# A minibinder against a chitin-binding type-3 domain-containing protein

The binder covers a surface of beta strands rich in aromatic side chains, bordered by polar loops. This surface belongs to a chitin-binding type-3 domain-containing protein from Gammaproteobacteria.

Target sequence: MSDILNAELAALLDKRALVGISYYDINGDTLQQRMLAGTVVRVTANDGITLRQSDEQEFTIPSSTAPWFIAPAGNYKTGDGEAVNNPDYLVTWDVHRCQDMDKPEGEHQWWEWVANTTPPSVG

Starting binder, 68 residues: SRLVLRPEPEERNGVLYNRLTGLVRDKRGRIRPEIVRARADQGQAPALLESFLHIARILGYEEYEEPQ

The binder's third strand pairs with the target backbone at W111 and W113. Its helix lies across target Y23, L31, Q32, R34 and the stretch from F59 to P62, and the connecting loop meets target N46 and S63. All structures here are predicted, and every binding outcome is computed from them rather than measured.

## The strand pairing and the helix face

Applied to the starting binder, I35D/P46A is predicted to be detrimental to binding. Binder I35 originally rests against target W110 and pairs with the W111 backbone, while binder P46 lies against target D47 and T60. The variant cannot be placed reliably on the target. A carboxylate is plausibly a poor partner for tryptophan, but neither replacement is tested alone.

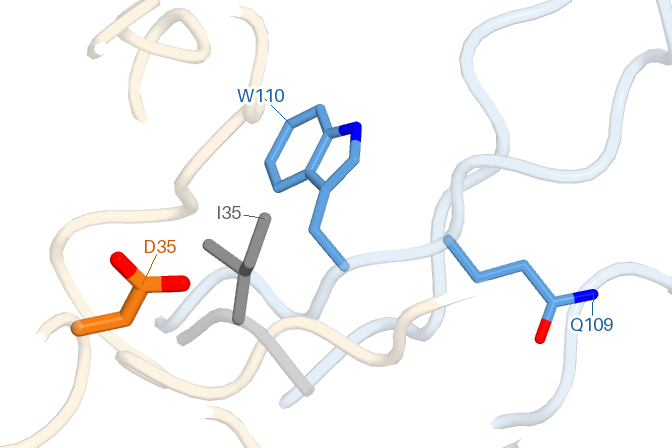
I35D, laid onto the earlier design's pose, is shown by target Q109 and W110, with the old side chain gray, the new one orange and target residues blue. In every panel, a dashed line is a polar contact in that particular model; the discussion ignores those that don't recur across predictions.

According to the structural model, P46R/H54E greatly increases binding. Binder R46 keeps the proline's contacts with target D47 and T60. Binder E54 still lies against target Y23 and R34, trading the histidine's hydrogen bond to Q32 for a salt bridge with R34. Binder G43, A45 and E50 also gain hydrogen bonds. Both new charges sit near opposite ones, which may explain the gain. The pair is carried forward as the running best.

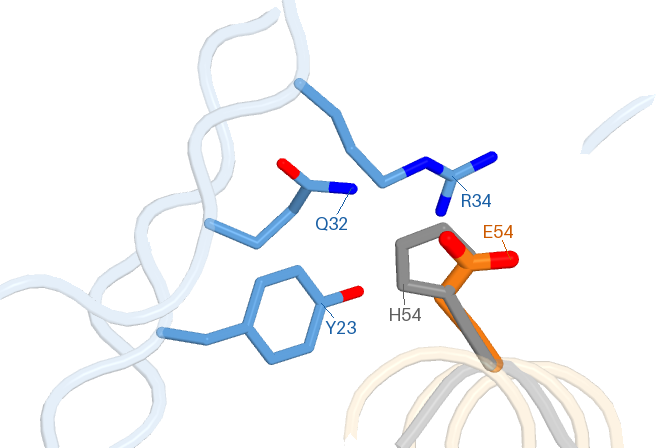
H54E is shown with target Y23, Q32 and R34.

According to the prediction, E50D makes the binder far worse at holding the target. Binder E50 lies along target F59 and T60, hydrogen bonding to both the backbone and side chain of T60. Aspartate hardly reaches either residue. With the charge unchanged, the missing methylene is the likely cause.

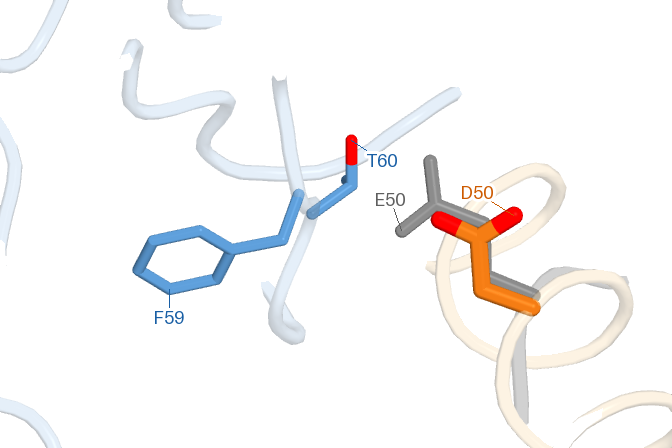
E50D is shown beside target F59 and T60.

## The loop leading into the helix

G43Y is predicted to be detrimental to binding. The tyrosine reaches target P62 and W113, but the glycine's backbone hydrogen bond to target S63 disappears, as does the contact of binder Q42 with target S64. The ring may gain its packing at the expense of the loop's fit.

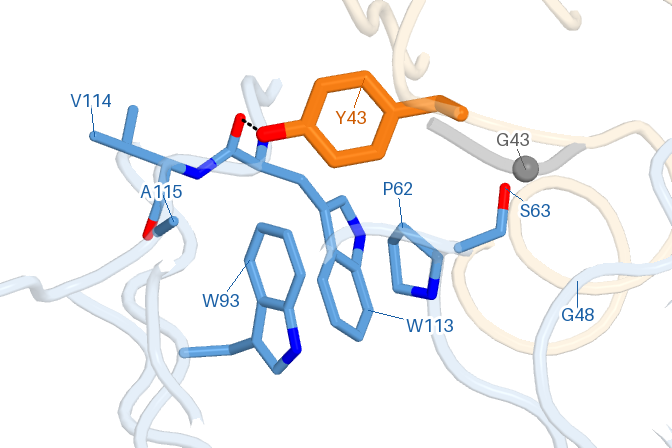
G43Y is shown among target P62, S63, W93 and W113.

In the structural model, Q44G increases binding, and it joins the running best. Neither residue makes much contact itself. Nearby, binder Q42 gains a backbone hydrogen bond with target S63 and packing against W93, and binder A45 gains a backbone bond with target D47, although binder G43 loses its bond. Glycine's flexibility probably lets the loop settle more favorably.

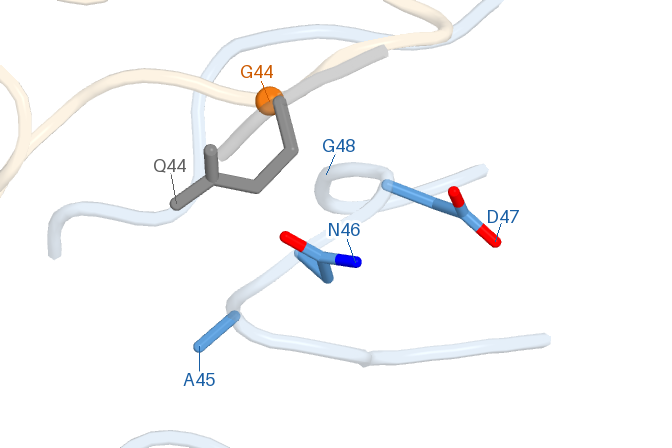
Q44G is shown by target A45, N46, D47 and G48.

## Around the target's tyrosine and tryptophans

The prediction has R37H/I58E making the binder far worse at holding the target. In the running best, binder R37 lies on target W110 and pairs with the backbone of W111 and W113, while binder I58 covers target Y23, L31 and Q32. No reliable bound arrangement emerges for the variant. Shortening the arginine or charging a nonpolar contact could each be responsible.

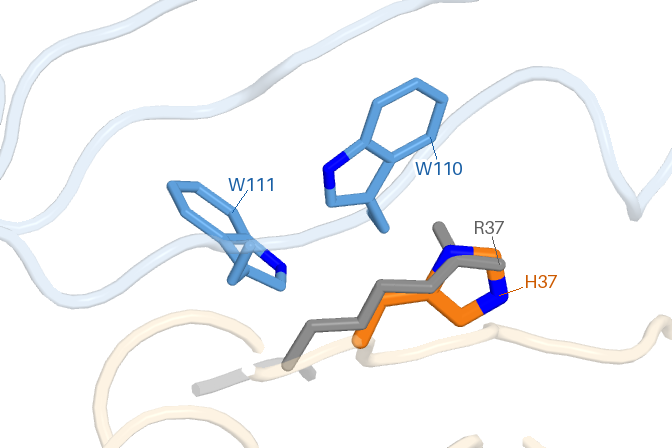
R37H is shown with target W110 and W111.

Applied to the running best, I55M is predicted to be strongly detrimental to binding. Methionine keeps the isoleucine's contacts with target Y23 and W111 and adds V95. However, binder E34 loses its hydrogen bond to target W111, and binder E54 leaves target Y23. The longer side chain may disturb a close fit.

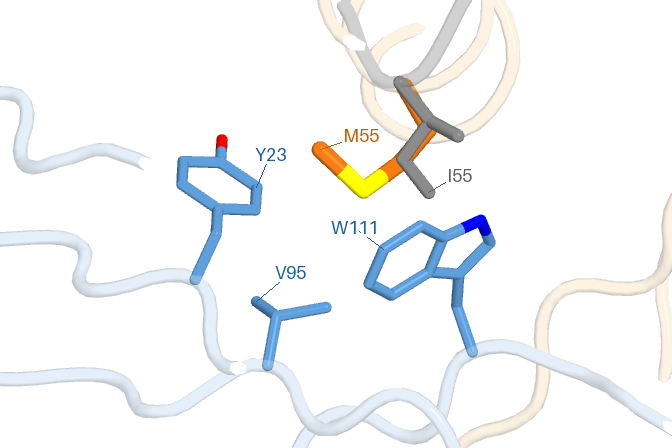
I55M is shown among target Y23, V95 and W111.

## The binder's tail and third strand

According to the structural model, E63P increases binding, and it is carried forward. Binder position 63 lies in the loop after the helix and makes no steady target contact with either side chain. Proline might stiffen the tail, but the contacts do not explain the result.

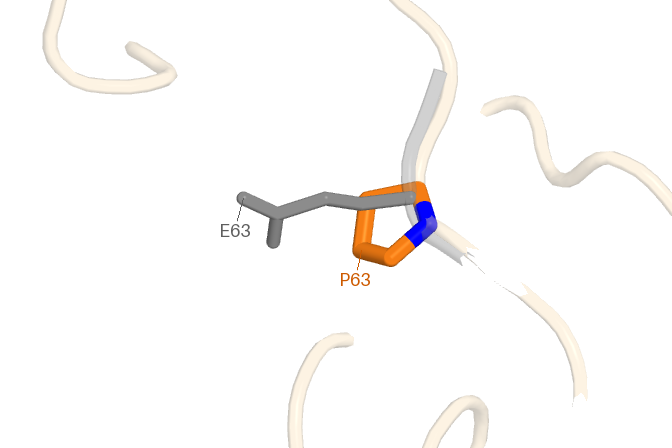
E63P is shown with no target residue close enough to draw.

By the prediction, P33V/V36F leaves the binder worse at holding the target. Binder position 33 loses a glancing contact with target G106, and F36 sits on target W111 as the valine does. Salt bridges form to target R97 and R34, but binder Y17 loses target E112 and binder I35 loses target E107. Either replacement could be shifting the strand.

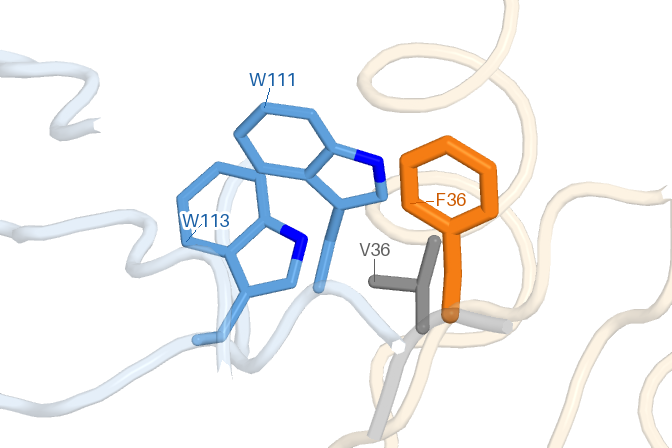
V36F is shown beside target W111 and W113.

## Along the helix

A45T/I58Y is predicted to be detrimental to binding. Binder T45 keeps its backbone bonds to target N46 and D47 and adds hydrogen bonds to both. Binder Y58 bonds to the target L31 backbone but lacks the isoleucine's contact with Y23, and binder L59 comes off target W111. The added polar contacts apparently do not repay the lost packing.

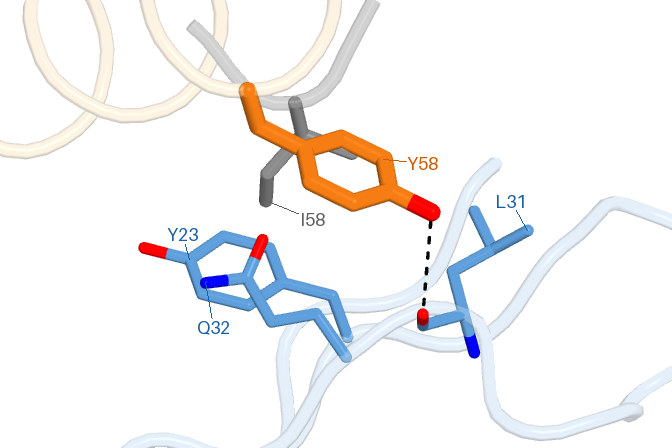
I58Y is shown with target Y23, L31 and Q32.

In the structural model, S51K decreases binding. Binder S51 touches and hydrogen bonds to target W113. Lysine bonds to target Y23 instead and reaches V95. Despite new salt bridges elsewhere, binder I35, V36 and E54 each lose packing, suggesting that the long side chain is hard to accommodate.

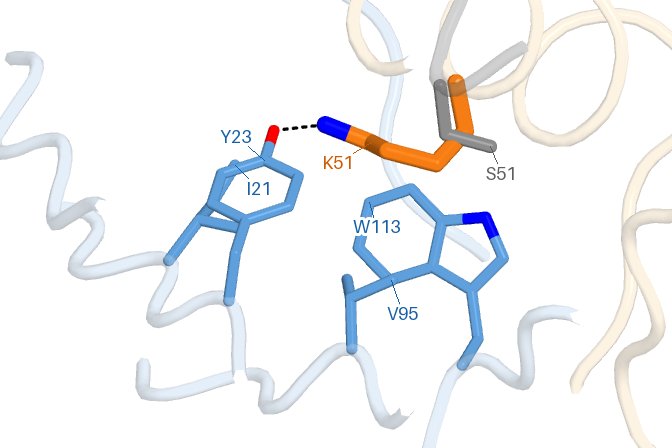
S51K is shown among target I21, Y23, V95 and W113.

According to the prediction, R46A/E50D makes the binder worse at holding the target. Binder A46 keeps the backbone bond and packing with target D47 but loses T60. Binder D50 again falls short of target F59 and T60. This fits the result for E50D alone, though the alanine's share is unresolved.

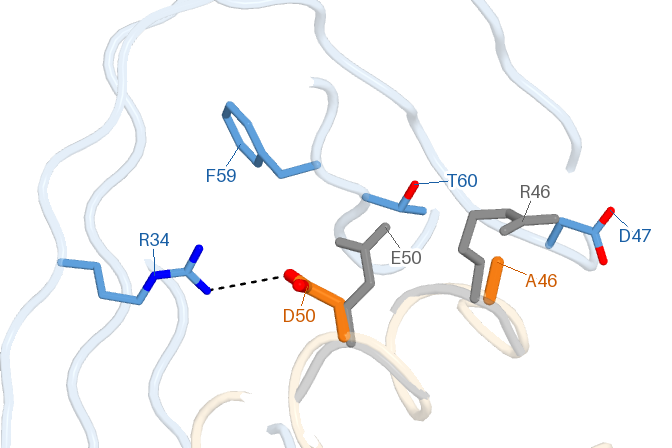
R46A/E50D is shown with target R34, D47, F59 and T60.

R46H is predicted to be about neutral for binding, so the running best keeps arginine. Histidine preserves the backbone bond to target D47 and the packing against D47 and T60. A full positive charge therefore seems unnecessary here.

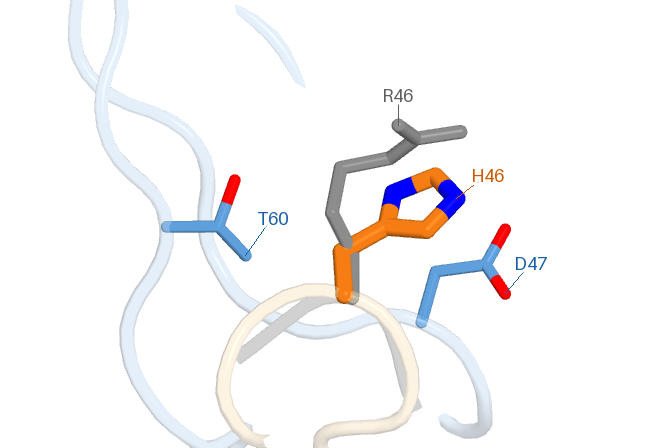
R46H is shown beside target D47 and T60.

According to the structural model, I55Y sharply decreases binding. Like methionine, tyrosine retains target Y23 and W111 and adds V95. Salt bridges appear elsewhere, but binder A38 loses its contact with target W113. Both larger side chains fare badly, which suggests a space sized for isoleucine.

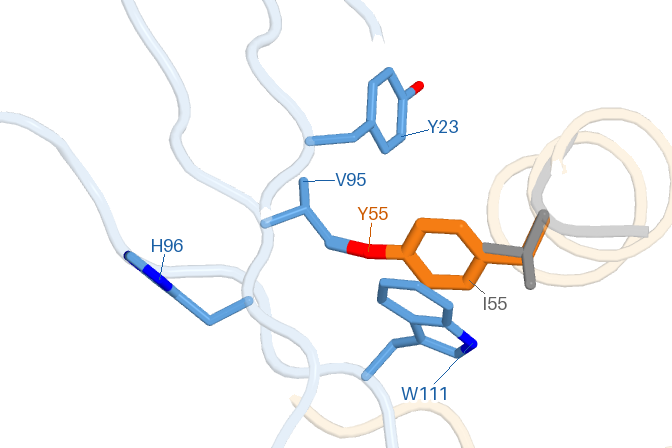
I55Y is shown among target Y23, V95, H96 and W111.

## Where strand and helix meet the tryptophans

The prediction has V36L/S51D making the binder far worse at holding the target. Binder L36 only grazes target W111, where valine sits closely. Binder D51 keeps a hydrogen bond to target W113 and adds one to Y23, while binder A38 and I58 lose target W113 and L31, respectively. Burying a carboxylate among aromatic rings may be costly, though the leucine could also contribute.

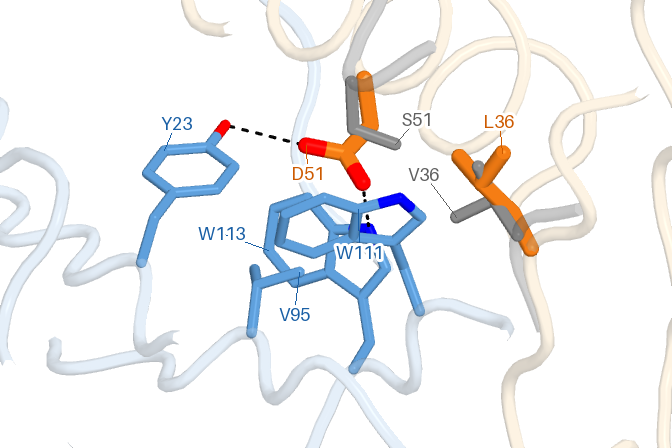
V36L/S51D is shown with target Y23, V95, W111 and W113.

Applied to the running best, I35V is predicted to be roughly neutral for binding and is not carried forward. Valine loses target E107 but keeps the packing against W110 and the backbone pairing with W111, which appear to matter more.

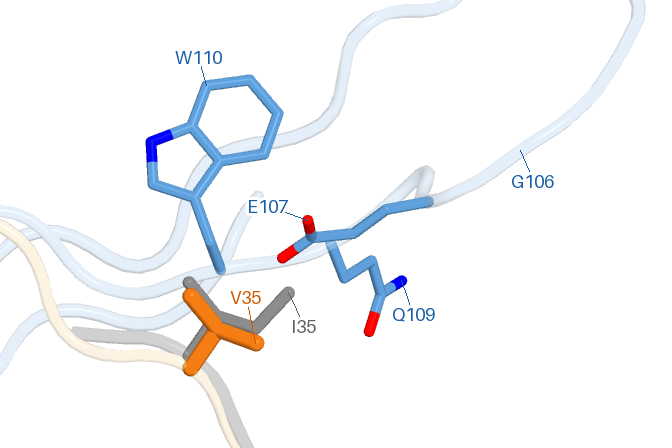
I35V is shown by target G106, E107, Q109 and W110.

In the structural model, A47H leaves binding essentially unaffected, and alanine stays. Histidine keeps the contacts with target T60, I61 and P62, adds a hydrogen bond to the T60 backbone and reaches W113. Losses elsewhere may offset this, as binder Y17 leaves target E112 and binder V36 leaves target W111.

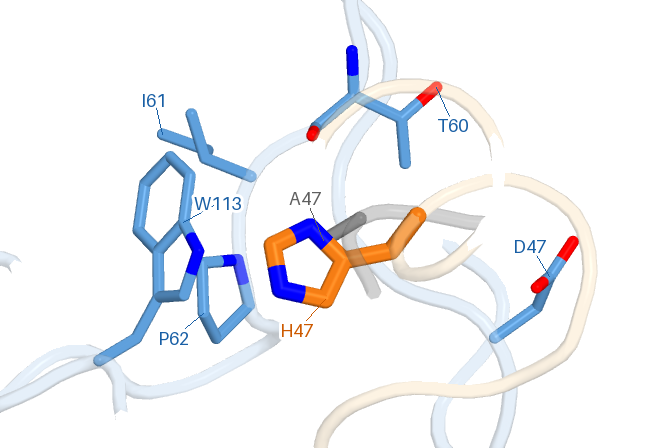
A47H is shown among target D47, T60, I61, P62 and W113.

According to the prediction, L48F makes the binder worse at holding the target. Binder L48 only brushes target W113, and phenylalanine makes no steady target contact. Binder R12 and G43 gain polar contacts while Y17 and V36 lose their partners, so the effect is probably indirect, perhaps through the binder's own packing.

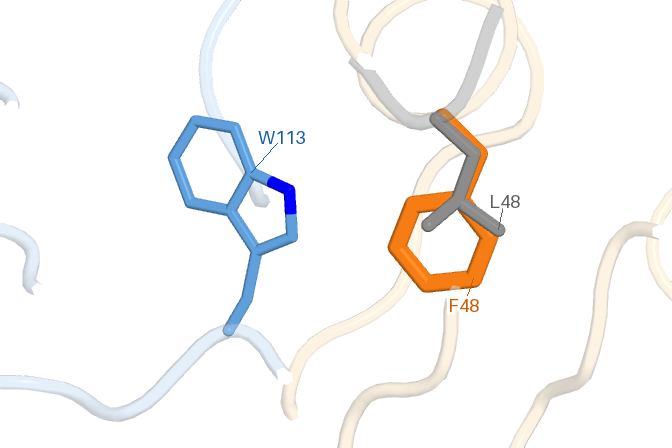
L48F is shown near target W113.

## The whole interface

The best design overall carries Q44G/P46R/H54E/E63P. It is predicted to bind far better than the start, and its interface is modelled with confidence.

Final binder: SRLVLRPEPEERNGVLYNRLTGLVRDKRGRIRPEIVRARADQGGARALLESFLEIARILGYEPYEEPQ

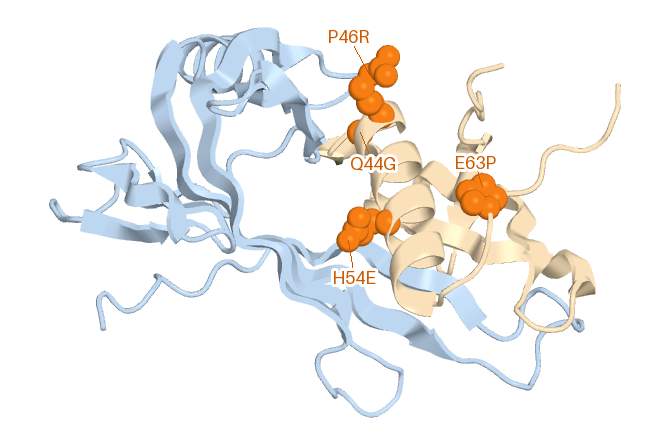
The final complex is shown with the target pale blue, the binder pale orange and the side chains that differ from the start as orange spheres.

The predictions favor a binder strand whose positions 35 and 37 pair with the backbone of target W111 and W113. Isoleucine or valine at binder position 35 suits target W110, and the best design retains V36 and R37.

On the helix, they favor glutamate at 50, long enough to reach target T60, a small serine at 51 against target W113, and isoleucine at 55 against target Y23 and W111. Glutamate at 54 beside target R34 and isoleucine at 58 also look suitable, although that evidence comes from paired replacements and the E54 salt bridge is absent from the final model. Binder position 46 accepts arginine or histidine, and 47 accepts alanine or histidine. In the binder's loops, glycine is favored at 43 and 44, and proline at 63.

The predictions argue against shortening binder E50, enlarging I55, placing an aromatic ring at 43 or 48, or charging position 51. Acidic residues at 35 and 58 are also suspect. On this surface, extra contacts from a larger side chain tend to bring no predicted benefit when existing packing is lost.